# Mutating a minibinder against 3-aminobutyryl-CoA ammonia lyase

The target is 3-aminobutyryl-CoA ammonia lyase: MSLVEGFSVTHRRYVPYSHAHYGGNLVDGAYGLGMFGDVATELCIRTDGDEGLFAGYDNVQFLAPLRAGDVVEATATLSRIGTRSRGVTFELRVVCRATPDKGASAAEVLSEPVIATRATGTVVVPQA

The starting minibinder is: SDEFDEAFRALKAQLRAIQAEINRLRREGPGAEARIRRLQQEQMALKRDFFKKFGFSRYAFMQ

In silico complex, binder last:
């Protein structure tokens, strides 16, 4: 079973242009936090057989901006196992990014991912 | 029965019922924004009350 510290789930997503703020194609940090909620839900399904209920974050660090056209990976890792709680750490990484100086649809795979957001939080779960 | 587990399951059922109503209102088109906002506030309040009751209320961000 997967209820063990270090178990992780990763979602990969192309960040759509529909989520850009005007000017600069920047995307709110809230977009990444929404991805963290989704990946935590799958993690809890796998560890506990229940979607859980996300209680909140202890810590959120916005380390670099997101842009429309990014391909990102959002990873949730189980870091603490309580009786009815699961501590989770999150990392959002940009792994591909647009290169508009090379063309309107040009993009590259980053040789070194950009860490956009880190967070820690807690999900509550019922007993089986 | 465990009070936490019963409250958790009841809350999930309430949140799903409210979400279904929100989704229905969105399909009906414009003019329901105020009702949707009130339903979203109700979801937030229900979650907040549950977390206060069971000791999880100090976290800054909730889904």
């Amino acid at each position: 079973m997967s209820l063990v510290e270090g178990f992780s789930v990763t979602h990969r997503r192309y960040v759509p242009y529909s989520h850009a703020h005007y000017g600069g194609n920047l995307v709110d940090g809230a977009y990444g936090l929404g991805m963290f909620g989704d990946v935590a839900t799958e993690l809890c399904i796998r560890t506990d057989g229940d979607e859980g209920l996300f209680a909140g974050y202890d810590n959120v660090q916005f380390l670099a901006p997101l842009r429309a056209g990014d391909v990102v990976e959002a990873t949730a890792t189980l870091s603490r196992i309580g009786t009815r709680s699961r501590g989770v750490t999150f990392e959002l990484r940009v792994v591909c990014r647009a290169t508009p100086d090379k063309g309107a649809s040009a993009a590259e795979v980053l040789s070194e991912p950009v860490i956009a957001t880190r967070a820690t939080g807690t999900v509550v779960v019922p007993q089986a | 029965s465990d009070e936490f587990d019963e409250a958790f399951r009841a809350l999930k059922a309430q949140l799903r019922a409210i979400q279904a109503e929100i989704n229905r209102l969105r399909r009906e088109g414009p003019g329901a924004e105020a009702r949707i906002r009130r339903l979203q506030q109700e979801q937030m309040a229900l979650k907040r009350d549950f977390f206060k009751k069971f000791g999880f209320s100090r976290y800054a961000f909730m889904q």

All structures and binding outcomes here are predictions from modelled complexes of target and binder, rather than measurements.

## Trial 1: F50L and Y59L

Problem: What is the predicted binding outcome of F50L with Y59L?

Solution: Impaired binding, so the starting design remains the current lead. In the binder's third helix, Tyr59 lies against target Ala55, Gly56, Asp58 and Thr122, whereas Leu59 finds no lasting contact. In the second helix, Leu50 only grazes target Leu53, where Phe50 packed, and the binder shifts position. Leucine may lack the reach of these rings, though either mutation could be responsible.

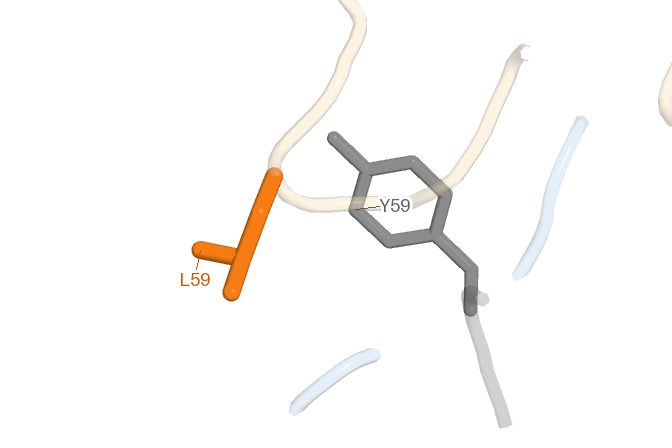
Y59L, with the old binder overlaid on the new pose, the old side chain gray and the new orange; target residues, otherwise blue, are too distant to appear. Here and below, any dashes link polar atoms that lie close in one sampled model; the text goes by what most predictions agree on, which may be fewer bonds.

## Trial 2: F4L and D5H

Problem: How do F4L and D5H affect the modelled bound state?

Solution: It is destabilised. In the current lead's first helix, Phe4 rests on target Arg84 and Val124, while Asp5 forms a salt bridge with target Arg84 and a hydrogen bond to the Gln127 backbone. The variant cannot be placed reliably, so its contacts are unknown.

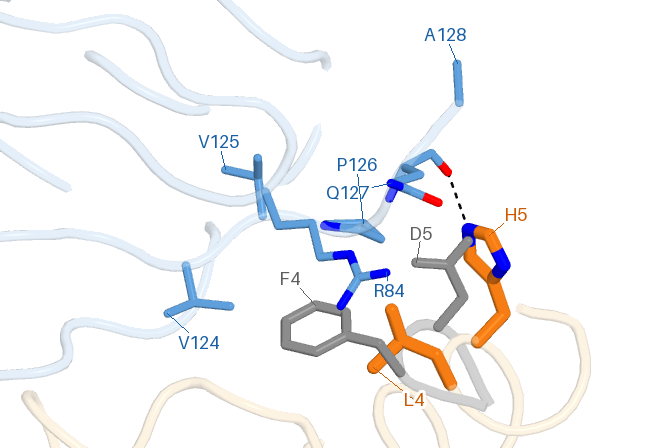
F4L and D5H near target Arg84, Val124, Pro126 and Gln127.

## Trial 3: Y59F and M62P

Problem: Do Y59F and M62P leave predicted binding unchanged?

Solution: Yes, about unchanged, and neither is kept. Binder Phe59 covers the same target residues as tyrosine, suggesting that the ring does most of the work in this design. In the binder's terminal loop, Met62 only brushes target Phe54 and Ala55, and Pro62 is similarly marginal beside Gly56.

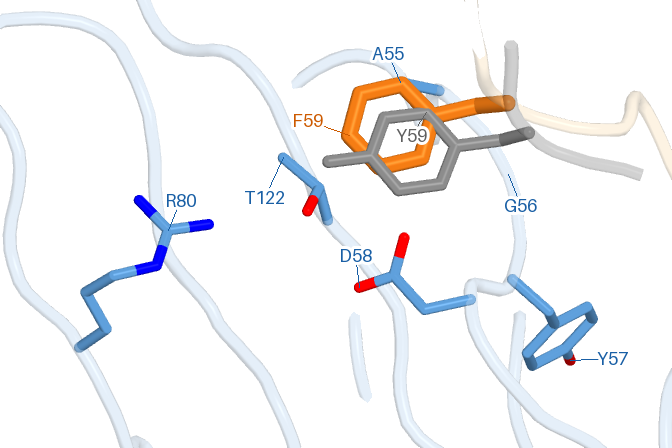
Y59F beside target Ala55, Gly56, Asp58 and Thr122.

## Trial 4: F4W and R9I

Problem: Is binding predicted to be tighter, looser or the same with F4W and R9I?

Solution: Looser. Binder Arg9 scarcely reaches target Pro126, while Phe4 sits against target Arg84 and Val124. Tryptophan might be too bulky there, but with paired mutations and no dependable model of the complex, the cause remains open.

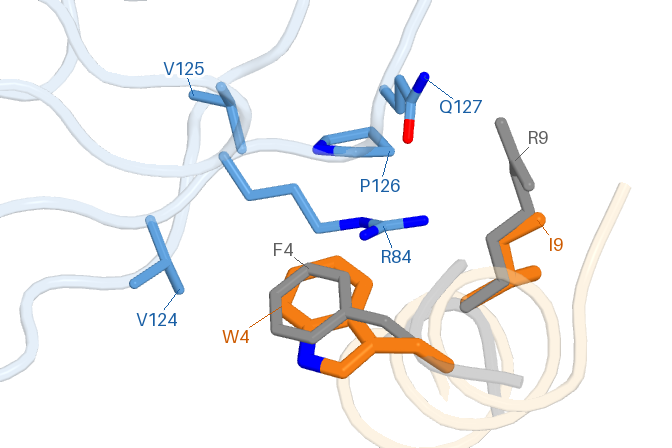
F4W and R9I near target Arg84, Val124 and Pro126.

## Trial 5: F50I

Problem: Would F50I count as an affinity-maturing mutation?

Solution: No, it sharply erodes predicted affinity. Binder Phe50 packs against target Leu53, and with isoleucine the binder has no convincing placement. Hydrophobicity alone seems insufficient: a shorter, beta-branched side chain probably cannot fill the ring's space.

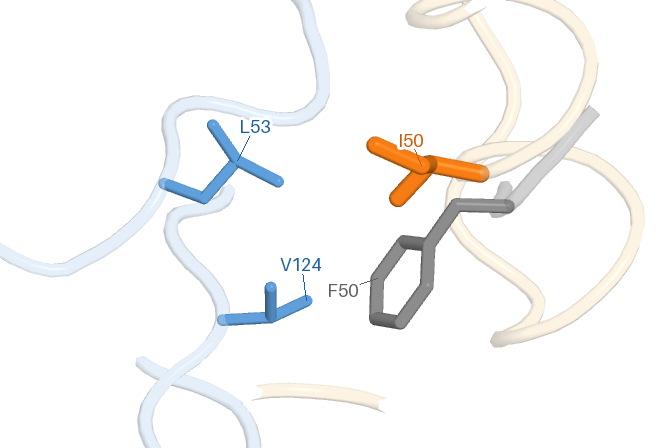
F50I near target Leu53 and Val124, with the variant overlaid on the earlier pose.

## Trial 6: F8Y and R58K

Problem: Would F8Y and R58K make the binder hold the target any differently from the current lead?

Solution: Yes, it is predicted to bind more strongly, and this becomes the current lead. In the first helix, Tyr8 keeps the ring's packing against target Asp50, Gly52, Val124 and Pro126, gives up Leu53, and adds hydrogen bonds to Asp50 and the Gly52 backbone. In the third helix, Lys58 forms a salt bridge with target Asp58, where Arg58 had no stable partner. Binder Tyr59 also gains a hydrogen bond to that aspartate. Both sites acquire well-matched polar contacts, so either may contribute.

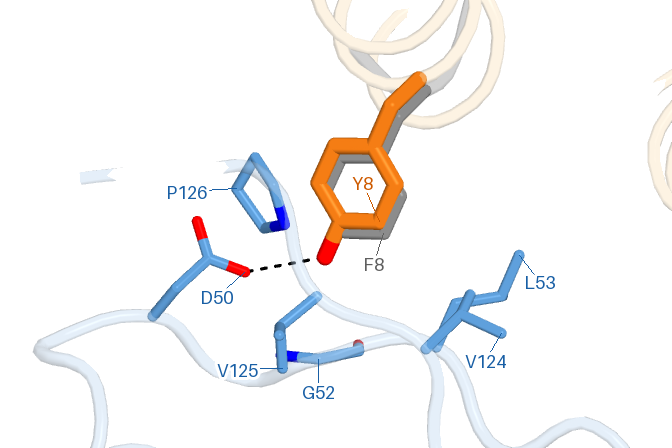
F8Y among target Asp50, Gly52, Val124 and Pro126.

## Trial 7: L11E

Problem: What binding outcome is expected from L11E?

Solution: Impaired binding. Both leucine and glutamate at this first-helix position only skim target Leu53. Elsewhere, binder Tyr8 gains contact with Leu53, and binder Asp5 loses its salt bridge to target Arg84. One plausible cost is placing a charge beside a hydrophobic patch.

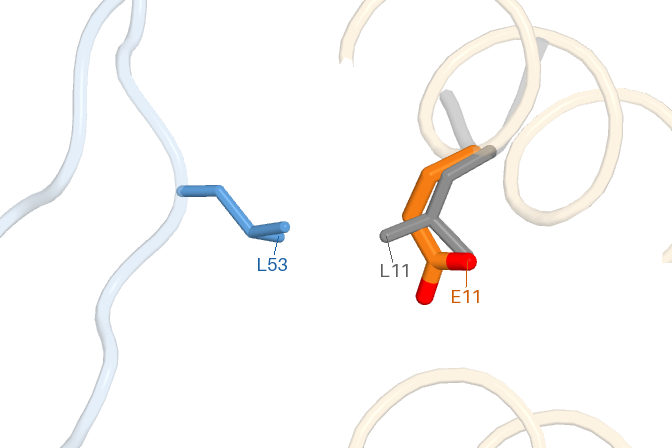
L11E beside target Leu53.

## Trial 8: F50Q and K58E

Problem: What do F50Q and K58E do to the modelled bound state?

Solution: It is greatly destabilised. No reliable arrangement emerges, but the old contacts suggest reasons. Polar glutamine replaces the binder ring that covers target Leu53, and glutamate puts a negative charge where lysine paired with the equally negative target Asp58.

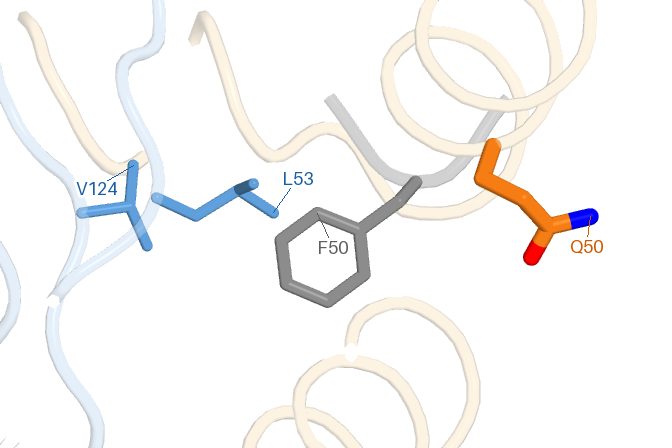
F50Q near target Leu53 and Val124.

## Trial 9: D5H and Y8G

Problem: Is binding unchanged by D5H and Y8G?

Solution: No, predicted binding drops steeply. Glycine removes binder Tyr8's ring and its hydrogen bonds to target Asp50 and Gly52, and may loosen the helix. Histidine removes the negative charge facing target Arg84. The variant's position is uncertain, and the effects cannot be separated.

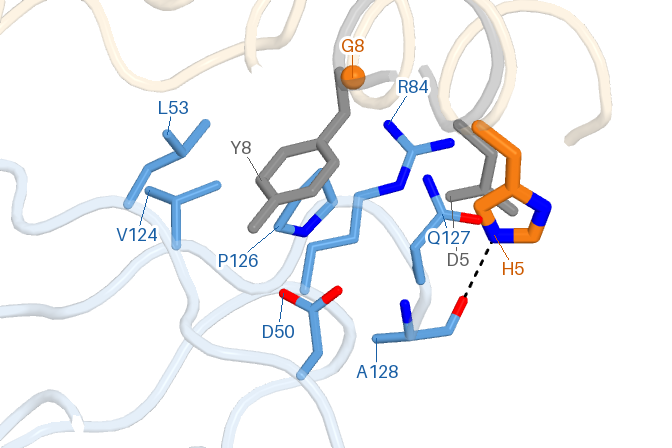
Y8G and D5H near target Asp50, Arg84, Pro126 and Gln127.

## Trial 10: Y8V and L15N

Problem: What is the verdict on Y8V with L15N: tighter, looser or the same?

Solution: Far looser, by prediction, with no trustworthy docking. Valine has no hydroxyl for target Asp50 and is probably too short to span Tyr8's site. Further along the binder's first helix, Leu15 only lightly meets target Leu53, though a polar replacement could disturb the binder's own packing.

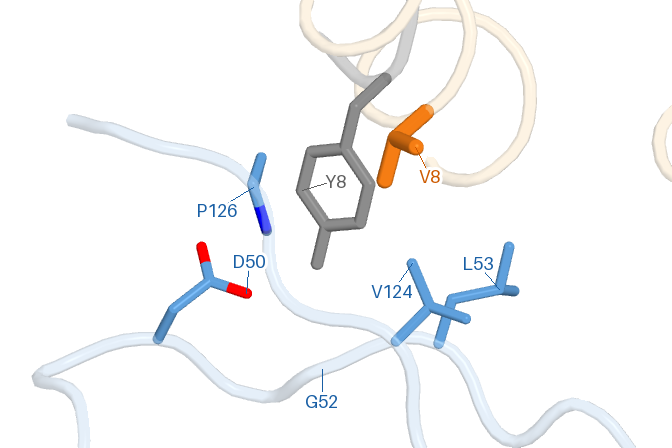
Y8V near target Asp50, Gly52, Val124 and Pro126.

## Trial 11: Y8F and Y59F

Problem: Do Y8F and Y59F mature affinity?

Solution: No, they erode computed affinity. Both binder rings stay packed, but position 8 loses its hydrogen bonds to target Asp50 and Gly52, and position 59 loses those to target Asp58 and Thr122. Binder Lys58's salt bridge also disappears. New contacts, including those from binder Ala60 and Phe61 to target Tyr57, apparently do not compensate.

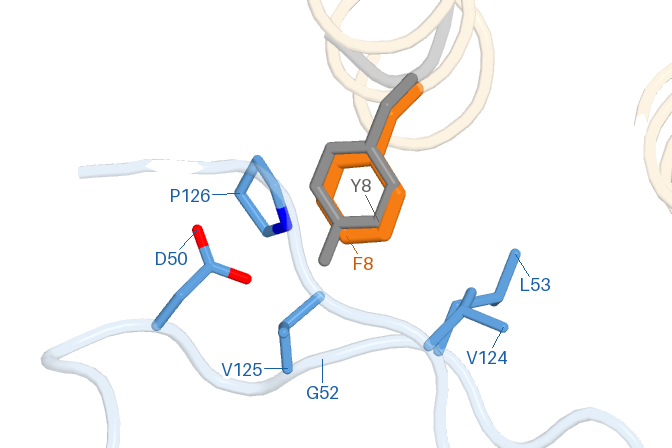
Y8F among target Asp50, Gly52, Leu53 and Pro126.

## Trial 12: Y8F and K47I

Problem: Would a variant with Y8F and K47I bind differently from the current lead?

Solution: Yes, it is expected to bind more weakly. Binder Phe8 again lacks tyrosine's hydrogen bonds, and here loses touch with target Asp50 altogether. In the second helix, Ile47 fails to keep Lys47's contact with target Leu53. The result fits a useful role for the Tyr8 hydroxyl without isolating it.

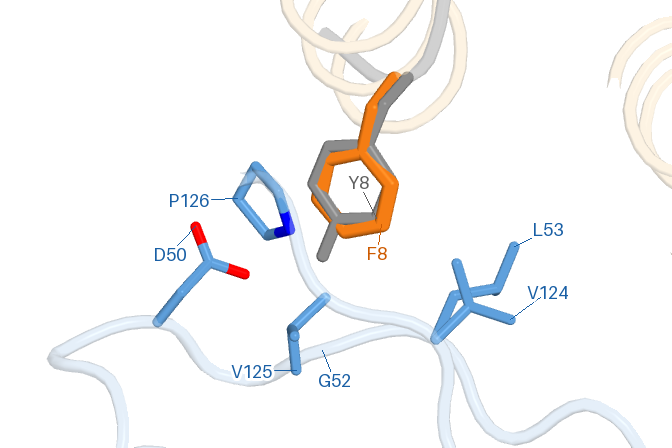
Y8F with target Asp50, Gly52, Leu53 and Val124.

## Trial 13: L11A

Problem: How does predicted binding fare with L11A?

Solution: It is impaired. Alanine gives up binder Leu11's faint contact with target Leu53, while binder Tyr8 gains packing there and Lys47 gains a hydrogen bond to the target's Phe54 backbone. These contacts do not readily explain the decline. Since glutamate also fares worse, leucine's hydrophobic bulk may support the surrounding binder residues.

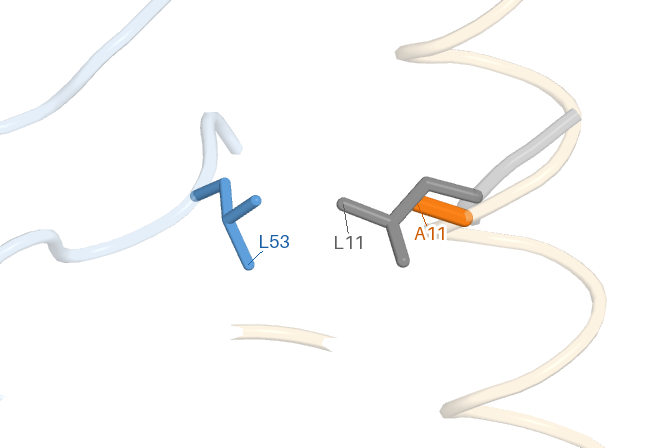
L11A beside target Leu53.

## Trial 14: Y8R and F51I

Problem: How does the modelled bound state respond to Y8R and F51I?

Solution: It is strongly destabilised. Flexible, charged arginine is probably a poor substitute for binder Tyr8's ring against target Val124 and Pro126, even with Asp50 nearby. Isoleucine replaces a second-helix ring that rests on target Leu53 and Ala55. Without a credible complex, neither mutation's share is clear.

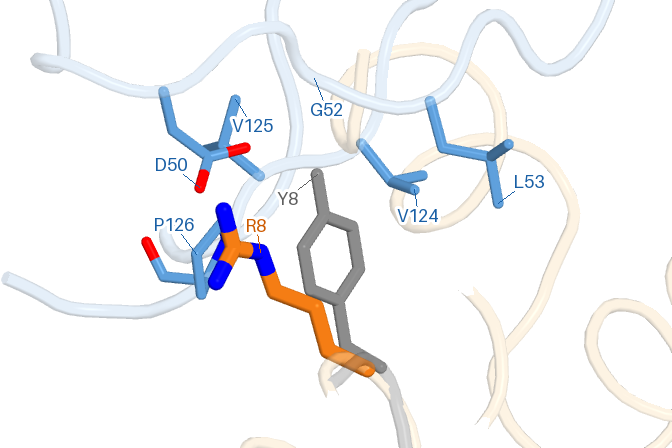
Y8R near target Asp50, Val124 and Pro126, with the variant overlaid on the earlier pose.

## Trial 15: K12L and F50M

Problem: Do K12L and F50M leave binding as it is?

Solution: No, predicted binding falls a long way. In the first helix, Lys12 pairs with target Glu51 and donates a hydrogen bond to the Gly52 backbone, which a leucine side chain cannot do. Methionine replaces binder Phe50's flat ring beside target Leu53. Either loss could matter, and the new contacts cannot be established.

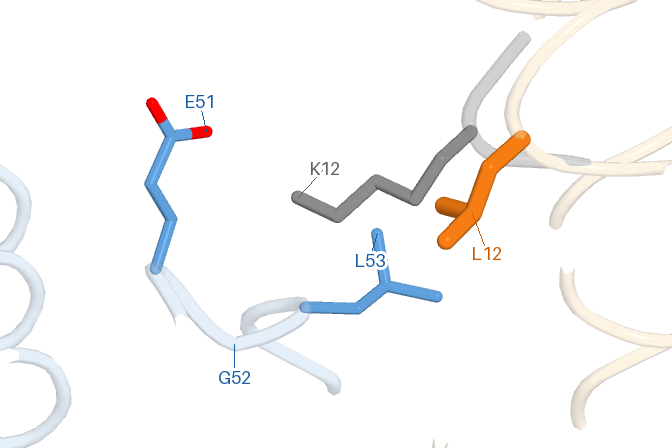
K12L near target Glu51, Gly52 and Leu53, with the variant overlaid on the earlier pose.

## Trial 16: F51L

Problem: Does F51L give tighter, looser or the same predicted binding?

Solution: Tighter, and F51L joins the current lead. Binder Phe51 packed against target Leu53 and Ala55, whereas Leu51 only brushes these and Val124. Binder Lys47 gains a hydrogen bond to the target's Phe54 backbone, while binder Asp5 loses its Arg84 salt bridge and Pro126 contact. The smaller side chain may let the second helix settle more comfortably on the target strand, although its own contacts do not explain the gain.

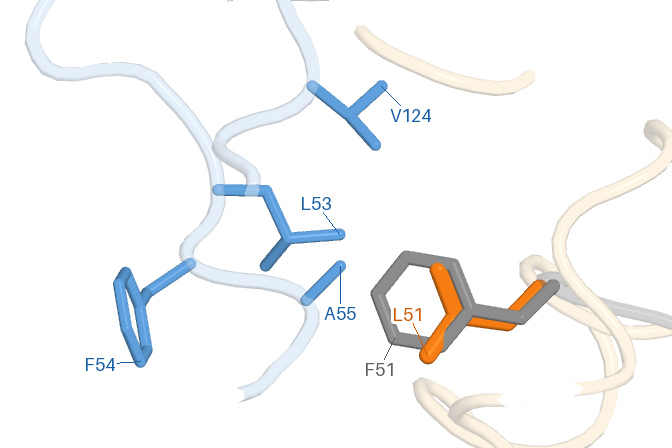
F51L beside target Leu53, Phe54, Ala55 and Val124.

## Trial 17: D5N and R27A

Problem: Is D5N with R27A an affinity-maturing change?

Solution: Yes, it matures predicted affinity, and both enter the current lead. Binder Asn5 keeps aspartate's packing and backbone hydrogen bond with target Gln127 and adds contact with Pro126. Binder Phe4 now reaches both residues too, and Phe56 meets target Arg84. With the salt bridge already gone, a neutral amide may suit this loop better. Binder position 27 has no persistent target contact before or after, though an indirect contribution is possible.

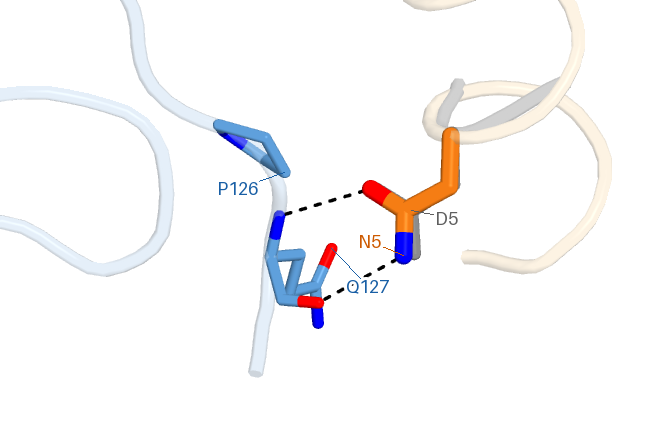
D5N beside target Pro126 and Gln127.

## Trial 18: F4M and K58Y

Problem: Would F4M and K58Y change how strongly the current lead binds?

Solution: Yes, the variant is predicted to bind far more weakly. Binder Phe4 spans target Arg84, Val124, Pro126 and Gln127, but Met4 retains only Arg84. Binder Tyr58 trades lysine's salt bridge with target Asp58 for a glancing contact with Ala55. Binder Tyr8, Phe56 and Tyr59 also lose some packing, and gains at Lys12 and Leu51 apparently cannot offset the damage.

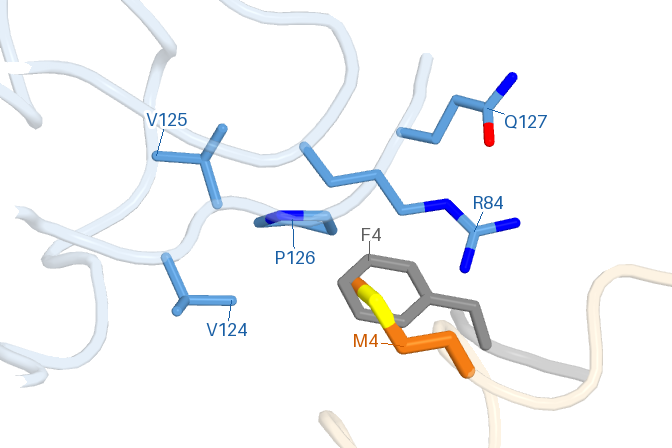
F4M near target Arg84, Val124, Pro126 and Gln127.

## The final design: D5N, F8Y, R27A, F51L and R58K

The best design comes from trial 17. It is predicted to bind far better than the start, with a confidently modelled interface.

Its sequence is: SDEFNEAYRALKAQLRAIQAEINRLRAEGPGAEARIRRLQQEQMALKRDFLKKFGFSKYAFMQ

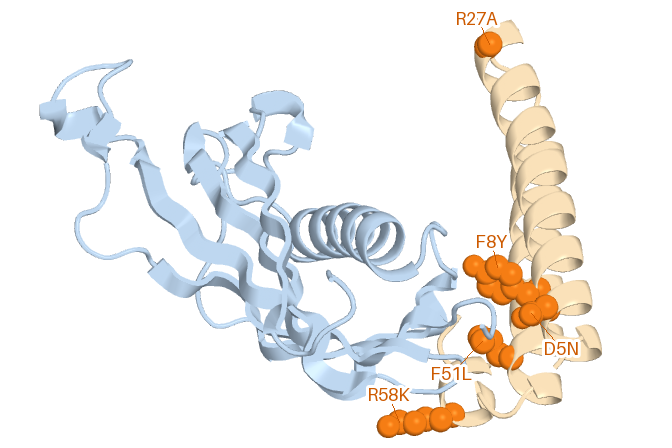
The final complex, with the target pale blue, the binder pale orange and side chains that differ from the start as orange spheres.

## What this target wants from a binder

The predictions favor aromatic rings over the target's Leu53, Val124 and Pro126 surface. Binder Phe50 covers Leu53, and Phe4 reaches Val124 and Pro126. Every variant replacing either fares worse, though only F50I is tested alone. At binder position 8, tyrosine appears best, combining packing with hydrogen bonds to target Asp50 and Gly52. Binder position 59 appears to want a ring over target Ala55 and Gly56, with tyrosine also able to bond to Asp58 and Thr122.

Around these rings, the favored designs supply matching polar groups: binder Lys58 for target Asp58, Arg16 for target Glu51, and Lys12, Lys47 and Asn5 for the target backbone at Gly52, Phe54 and Gln127, respectively. Support for these comes from modelled contacts and paired mutations. Single mutations favor leucine at binder positions 11 and 51, and the latter shows that more direct contact is not always better.

The predictions argue against shrinking or charging binder Leu11, swapping the rings at positions 4, 8, 50 and 59 for nonaromatic side chains, and removing the positive charges that face target Glu51 and Asp58.